# Reshaping a nanobody against a bacterial putative pterin-4-alpha-carbinolamine dehydratase

Target dehydratase: MHALTETELEVALSDLEGWEIEKDKLTKLFTFESFRDAMSFLMRLAFEVEEMNHHPEIENVYNKVRFSLTTHDAGSKVTEKDVKLARQIEKLY

Starting nanobody: EVQLLESGGGEVQPGGSLRLSCAASGFGNPYPIESWYRQAPGKQREWVSTIEGDNDADYAESVKGRFTISRDNAKNTLYLQMSSLRAEDTAVYYCAKLVEYRDGGSYRKKLYWGQGTLVTVKP

Backbone model:
Amino acid sequence: MHALTETELEVALSDLEGWEIEKDKLTKLFTFESFRDAMSFLMRLAFEVEEMNHHPEIENVYNKVRFSLTTHDAGSKVTEKDVKLARQIEKLY
Amino acid sequence: EVQLLESGGGEVQPGGSLRLSCAASGFGNPYPIESWYRQAPGKQREWVSTIEGDNDADYAESVKGRFTISRDNAKNTLYLQMSSLRAEDTAVYYCAKLVEYRDGGSYRKKLYWGQGTLVTVKP
């Protein structure tokens, strides 16, 4: 598992509307209709995250959830695992 | 504030040539990664070419040998020289730039897009 090159990262971002890199983490803020909707989404996502064995950083405030994705074993850089997780999040959203 | 503006699109005969330009302003990164993408009607946006620095260019197989990406650093302008154009090259062409900036104490990278320029290769 390797950190994505700048070119690989650009191509990944071209398919991930609204995602950006913040402090070497692939990051996006999602807004839900309510706190209940945010929690419901997180519960559904938890099942998928366990199957992938790859966990995001999650920050939830009310109806907003910020995901920050990075791979610890790759020096806390963005890898293909992070891109795959971002795509799964988008699919479930 | 980053701005990207494409120009140079138009109608062309098969086998013809066009040069697209992407004027950029507001960049603090002297040697960014810059790319061209295209989107044909009813299709997803696809990668065409990327340049990093002055001379590290790469191309999609479908355009290799026909298209040349280049940059004029003095004008802060990205170019795509297209030759031997075919009907399947008809698309809206977009330039894209991965921009690094600082926001509220955070170091960030974001992918910016231009508005696009239409290239039509007549049947």
């Amino acid at each position: 598992m390797h950190a994505l090159t700048e070119t690989e990262l650009e191509v990944a971002l071209s398919d991930l509307e609204g995602w950006e890199i913040e402090k070497d983490k692939l990051t996006k803020l999602f807004t839900f209709e309510s706190f209940r909707d945010a929690m419901s989404f997180l519960m559904r996502l938890a099942f998928e995250v366990e199957e992938m064995n790859h966990h995001p950083e999650i920050e939830n405030v009310y109806n907003k959830v910020r995901f920050s994705l990075t791979t610890h074993d790759a020096g806390s850089k963005v890898t293909e695992k992070d891109v795959k997780l971002a795509r799964q999040i988008e699919k479930l959203y | 504030e980053v701005q990207l503006l494409e120009s140079g699109g138009g109608e062309v005969q098969p086998g013809g040539s066009l040069r697209l330009s992407c004027a950029a302003s507001g960049f603090g990164n002297p040697y960014p990664i810059e790319s061209w993408y295209r989107q044909a009607p009813g299709k997803q946006r696809e990668w065409v070419s990327t340049i990093e620095g002055d001379n590290d260019a790469d191309y999609a197989e479908s355009v290799k040998g026909r298209f040349t990406i280049s940059r004029d650093n003095a004008k802060n302008t990205l170019y795509l020289q297209m030759s031997s154009l075919r009907a399947e090259d008809t698309a809206v062409y977009y330039c894209a730039k991965l921009v690094e900036y600082r926001d509220g104490g955070s170091y960030r990278k974001k992918l910016y897009w231009g508005q696009g320029t239409l290239v039509t290769v007549k049947p």

The site had two parts: a target helix carrying E6, E10, L13 and S14, and a neighbouring strand running from E20 through E22 into a loop at K23. The nanobody met the helix with CDR1, CDR3 and framework residues, while CDR3 also lay along the strand.

All structures and binding outcomes here were predicted by computation, and none was measured. Numbering is sequential along each chain and follows no antibody scheme. Target residues are labelled as such, and all others are the nanobody's.

## CDR1 and CDR3 across the helix and strand

The first variant was S35→N/Y107→N/R108→M. S35 had hydrogen-bonded to target E10, Y107 had paired its backbone with that of target K23, and R108 had formed salt bridges to target E20 and E22. The result was a large predicted loss. No reliable binding pose emerged. Removing a positive charge beside two glutamates may have hurt, but the three swaps could not be separated.

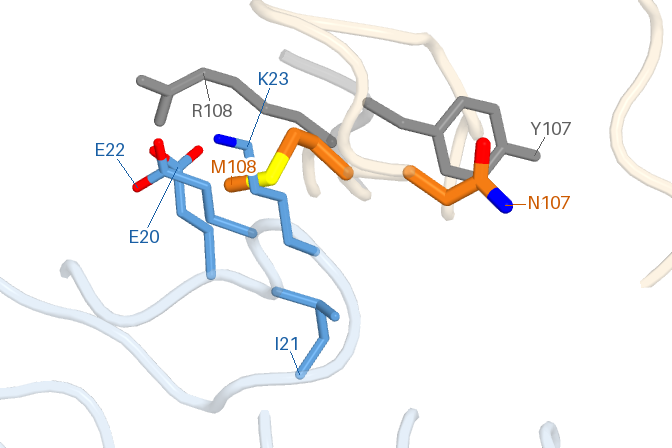
R108→M and Y107→N overlaid on the earlier pose near target E20, I21, E22 and K23, with old side chains gray, new ones orange and target residues blue. In every panel, a dashed line is a polar contact in that particular model; a bond that most other predictions lack is treated as absent in the text.

I33→T changed a CDR1 residue that rested against target E6. It gave a predicted loss. T33 only grazed target E6 and E10, although Y37, W47 and L98 picked up helix contacts. Those apparently did not make up for the packing of the larger isoleucine.

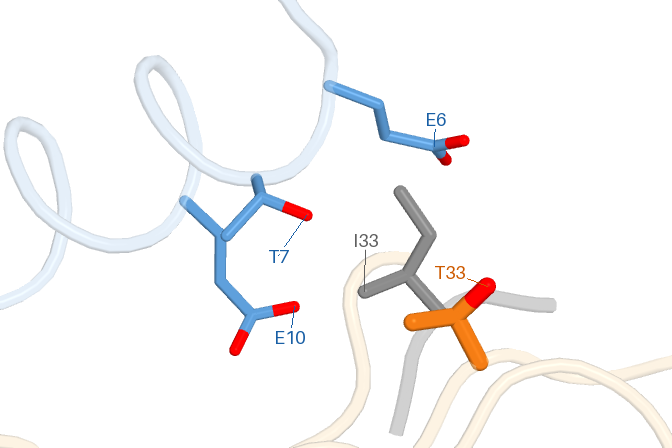
I33→T beside target E6, T7 and E10.

In CDR3, Y101→T replaced a tyrosine that just brushed target E20. A large predicted loss followed, and the complex could not be modelled with confidence. So faint a contact hardly explains this, though the ring may have supported the loop's shape.

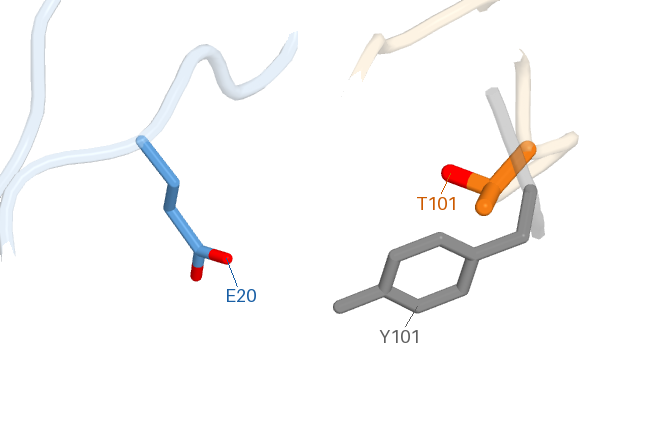
Y101→T overlaid on the earlier pose near target E20.

Still on the starting sequence came P32→L/I33→T/S106→T. P32 had no lasting target contact, I33 leaned on target E6, and S106 in CDR3 hydrogen-bonded to target E22. This was a predicted gain and became the working design.

L32 lightly touched target E6, T33 packed there and hydrogen-bonded to target E10, and T106 lay against target E22 and K23. In the framework, Y37 engaged target E10 and R45 bonded to the backbone of target S14. Since I33→T alone had been unfavorable, at least one companion swap evidently mattered. Perhaps removing the proline let CDR1 settle differently.

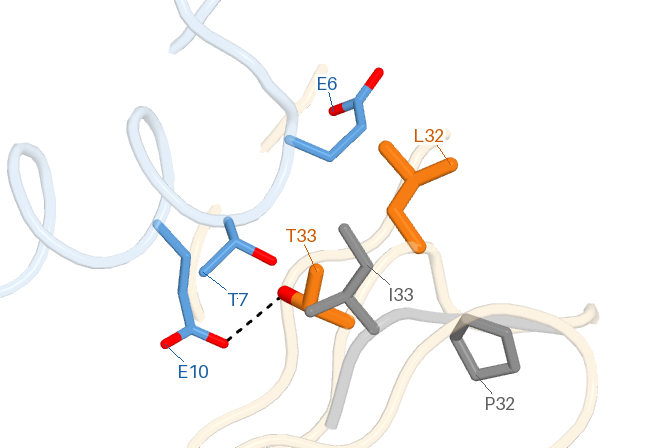
I33→T and P32→L beside target E6, T7 and E10.

## CDR3 and its neighbours at the strand edge

L98→F enlarged a CDR3 side chain that sat against target E10. Predicted binding was essentially unchanged, so leucine stayed. The ring reached target E6, L9, E10 and L13, while Y37 lost its packing on target E10. The extra bulk may simply have traded one contact for others.

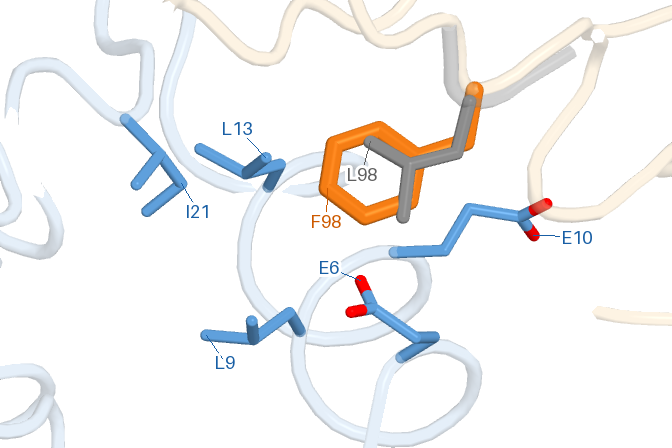
L98→F among target E6, L9, E10, L13 and I21.

L98→H/R108→N/L111→I altered three CDR3 contacts: L98 on target E10, R108 bridging target E20 and E22, and L111 against target E10, L13 and S14. The predicted loss was large, leaving no trustworthy pose. Lost charge pairing and disturbed helix packing were both plausible causes.

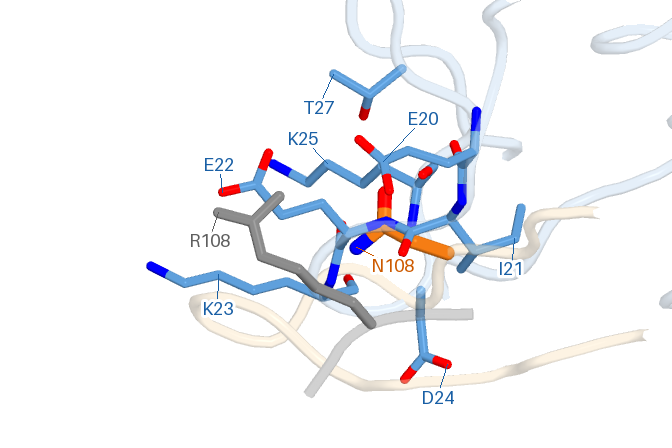
R108→N overlaid on the earlier pose near target E20 through K25 and T27.

Next was L98→V/K109→F. L98 touched target E10, while K109 formed a salt bridge to target E6 and met target I21 through both packing and a backbone hydrogen bond. The pair produced a large predicted loss. With no dependable pose, this variant alone could not show which swap was responsible.

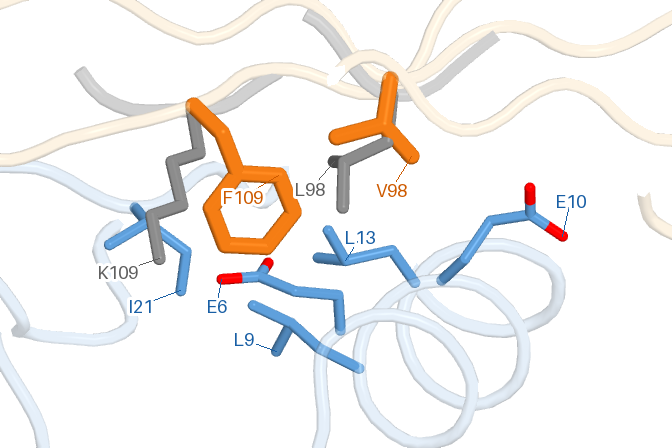
K109→F and L98→V overlaid on the earlier pose near target E6, L9, E10, L13 and I21.

K109→F was then made by itself, replacing the lysine that linked target E6 and I21. It too brought a large predicted loss and no settled pose, so this swap was sufficient. A rigid, neutral ring probably fitted poorly where a flexible, charged chain had spanned strand and helix.

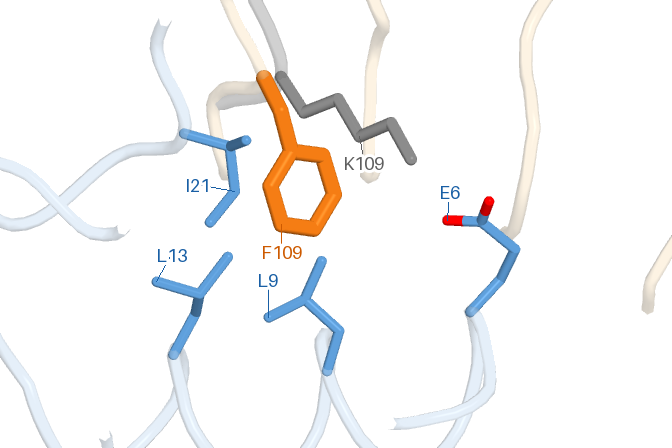
K109→F overlaid on the earlier pose near target E6, L9, L13 and I21.

E34→Y/K109→F combined the same lysine swap with a change at a CDR1 glutamate that skimmed target E10. Again the predicted loss was large and the placement uncertain. Removing a negative charge near the acidic helix did not rescue the phenylalanine.

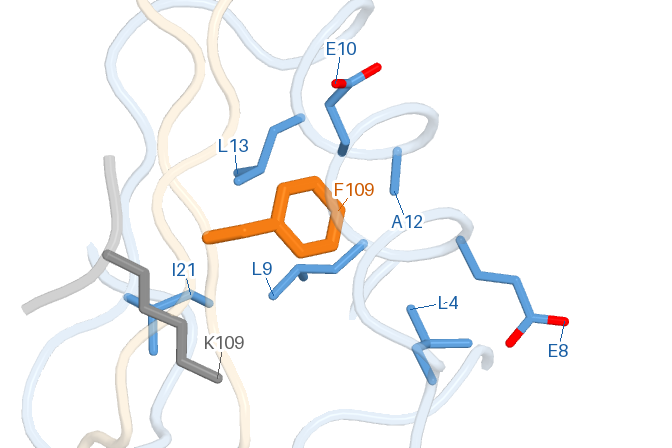
K109→F overlaid on the earlier pose near target residues including L9, E10, L13 and I21.

K109→G removed the side chain that reached target E6 and I21. This also caused a large predicted loss, with no reliable pose, so excess bulk could not be the whole story. Both replacements lacked lysine's charge and slender aliphatic stem, which likely mattered, and glycine may also have loosened the backbone.

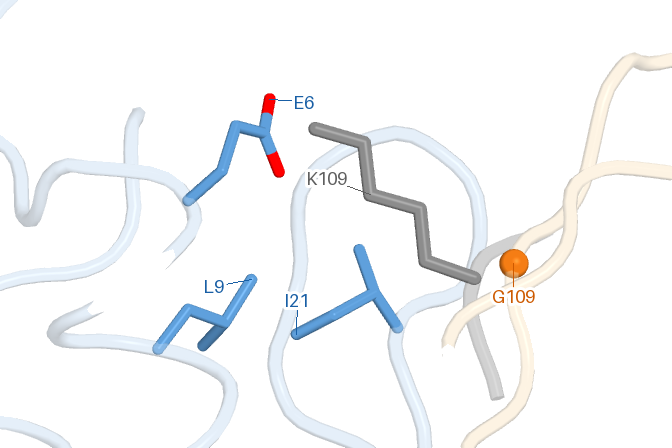
K109→G overlaid on the earlier pose near target E6, L9 and I21.

Y107→V changed a residue that held target K23 backbone to backbone. It delivered a predicted gain and joined the working design. The backbone bond persisted, while R108 lost its salt bridge to target E20. The contacts did not explain the gain, but valine's preference for extended conformations may have suited the strand pairing.

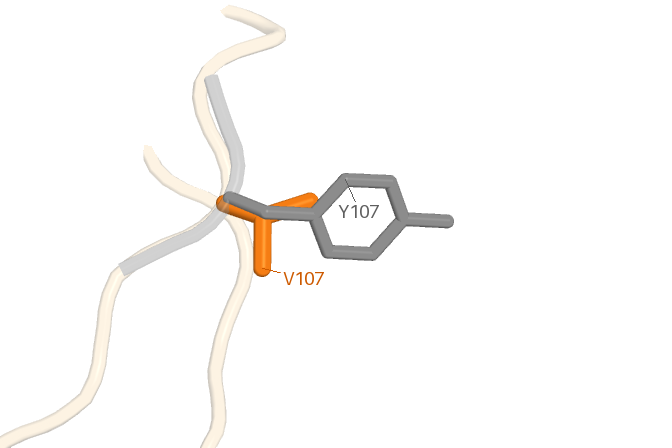
Y107→V, with no target residue close enough to be drawn.

S35→R/R108→K/L111→F involved the serine bonded to target E10, the arginine paired with target E22, and the leucine covering target E10, L13 and S14. Together they gave a predicted loss.

R35 formed salt bridges to target E6 and E10, and F111 reached target L9 and I21 but left S14. K108 lacked the bridge to target E22 and sat near the like-charged target R66. T33 also lost its helix contacts, and the framework packing shifted. The new salt bridges seemingly did not repay that rearrangement, though no single swap could be blamed.

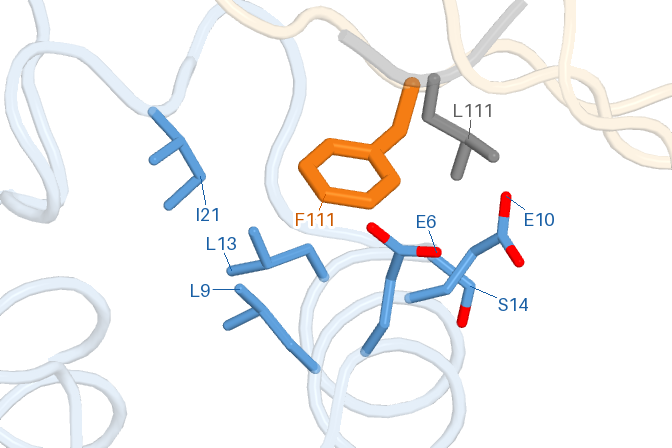
L111→F among target E6, L9, E10, L13, S14 and I21.

K110→R kept the charge on a residue lying against target E20. The prediction stayed about level, and lysine was retained. Both R110 and R108 now formed salt bridges to target E20. Surface ion pairs compete with water, which may be why these added so little.

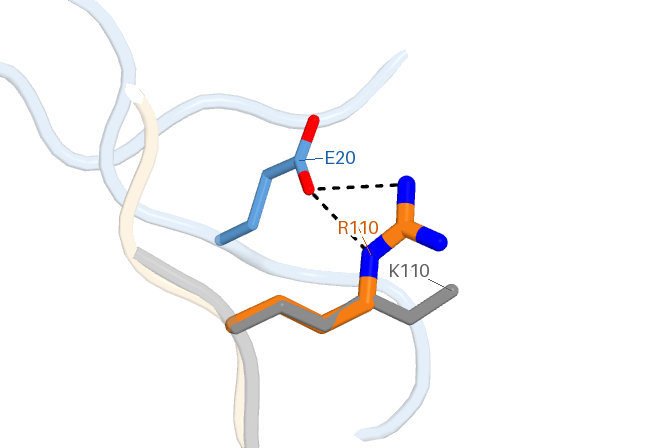
K110→R beside target E20.

## CDR2 beside the helix

D54→S/D58→L replaced two CDR2 aspartates, neither in steady contact with the target. A predicted gain carried both into the working design. S54 remained clear of the target, L58 packed against target T7, and E52 came against target E6. The new packing, less negative charge facing an acidic site, or both could have helped.

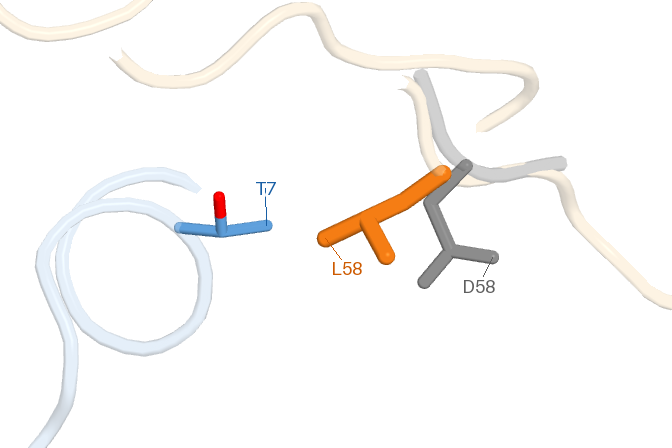
D58→L beside target T7.

## CDR3 side chains and the CDR1 periphery

L111→H put a polar ring where leucine covered target E10, L13 and S14. The outcome was a large predicted loss. H111 hydrogen-bonded to target E10 and still touched target S14, but no longer packed against target L13. That hydrophobic contact was probably worth more than the added bond.

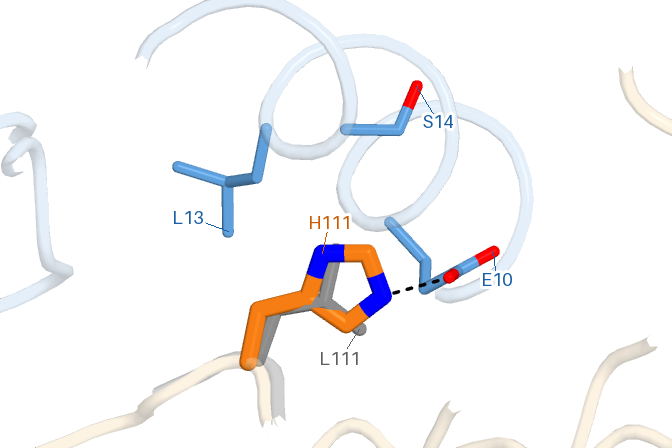
L111→H beside target E10, L13 and S14.

R108→L exchanged the arginine that both lay against target E22 and formed a salt bridge with it. This registered as a predicted loss. Leucine kept the packing without the bridge, suggesting that the ion pair contributed here.

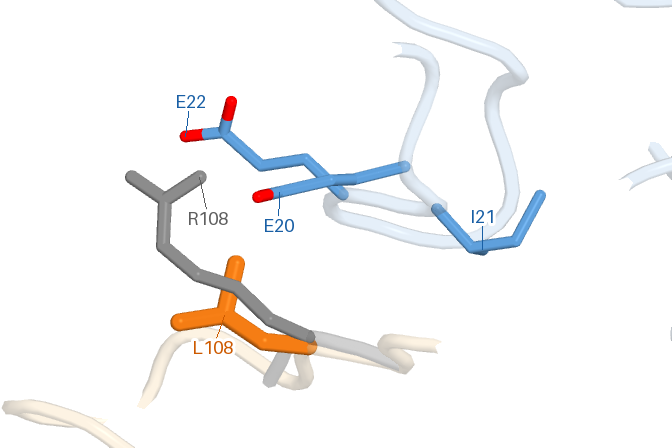
R108→L beside target E20, I21 and E22.

P30→T changed a CDR1 proline with no persistent target contact. It yielded a predicted gain and was kept. T30 made no steady contact either, so the interface offered no direct explanation. An effect on the loop's conformation was one possibility.

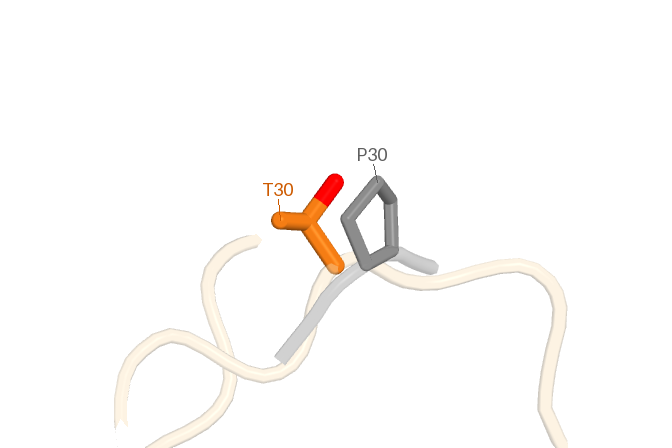
P30→T, with no target residue close enough to be drawn.

## The whole interface

The best design overall carried P30→T/P32→L/I33→T/D54→S/D58→L/S106→T/Y107→V. It showed a large predicted gain over the start, with a confidently modelled interface.

Final nanobody: EVQLLESGGGEVQPGGSLRLSCAASGFGNTYLTESWYRQAPGKQREWVSTIEGSNDALYAESVKGRFTISRDNAKNTLYLQMSSLRAEDTAVYYCAKLVEYRDGGTVRKKLYWGQGTLVTVKP

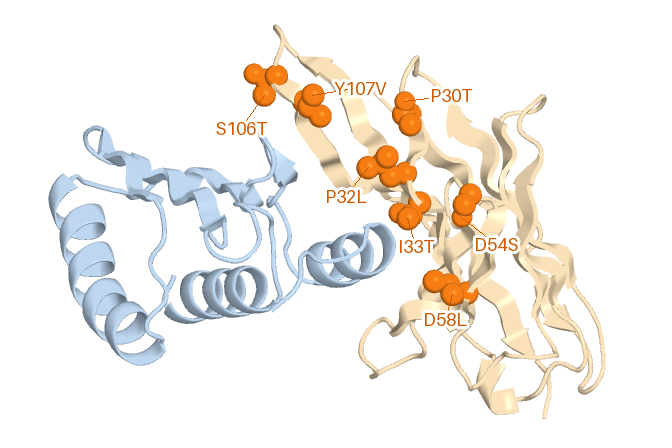
The final complex, with the target pale blue, the nanobody pale orange and side chains that differ from the start as orange spheres.

Along the target strand, the predictions favored CDR3 backbone pairing, V107 with target K23 and K109 with target I21. They preferred valine to tyrosine at 107, arginine at 108 facing target E20 and E22, and tyrosine at 101, which ended up hydrogen-bonded to target E20. Lysine was strongly preferred at 109, although its salt bridge to target E6 was absent from the final model.

On the helix, they favored hydroxyl groups around target E10, supplied by T33, S35 and Y37, with T33 succeeding only in the company of L32 and T106. Nonpolar packing surrounded these bonds: L111 on target L13, W113 on target S14, W47 on target V11 and L58 on target T7. The favored design also had fewer acidic residues in CDR2 and no proline at 30 or 32.

The predictions argued against phenylalanine or glycine at 109, histidine at 111, threonine at 101 and a neutral residue at 108. Extra bulk at 98 and an extra salt bridge at 110 brought no expected benefit.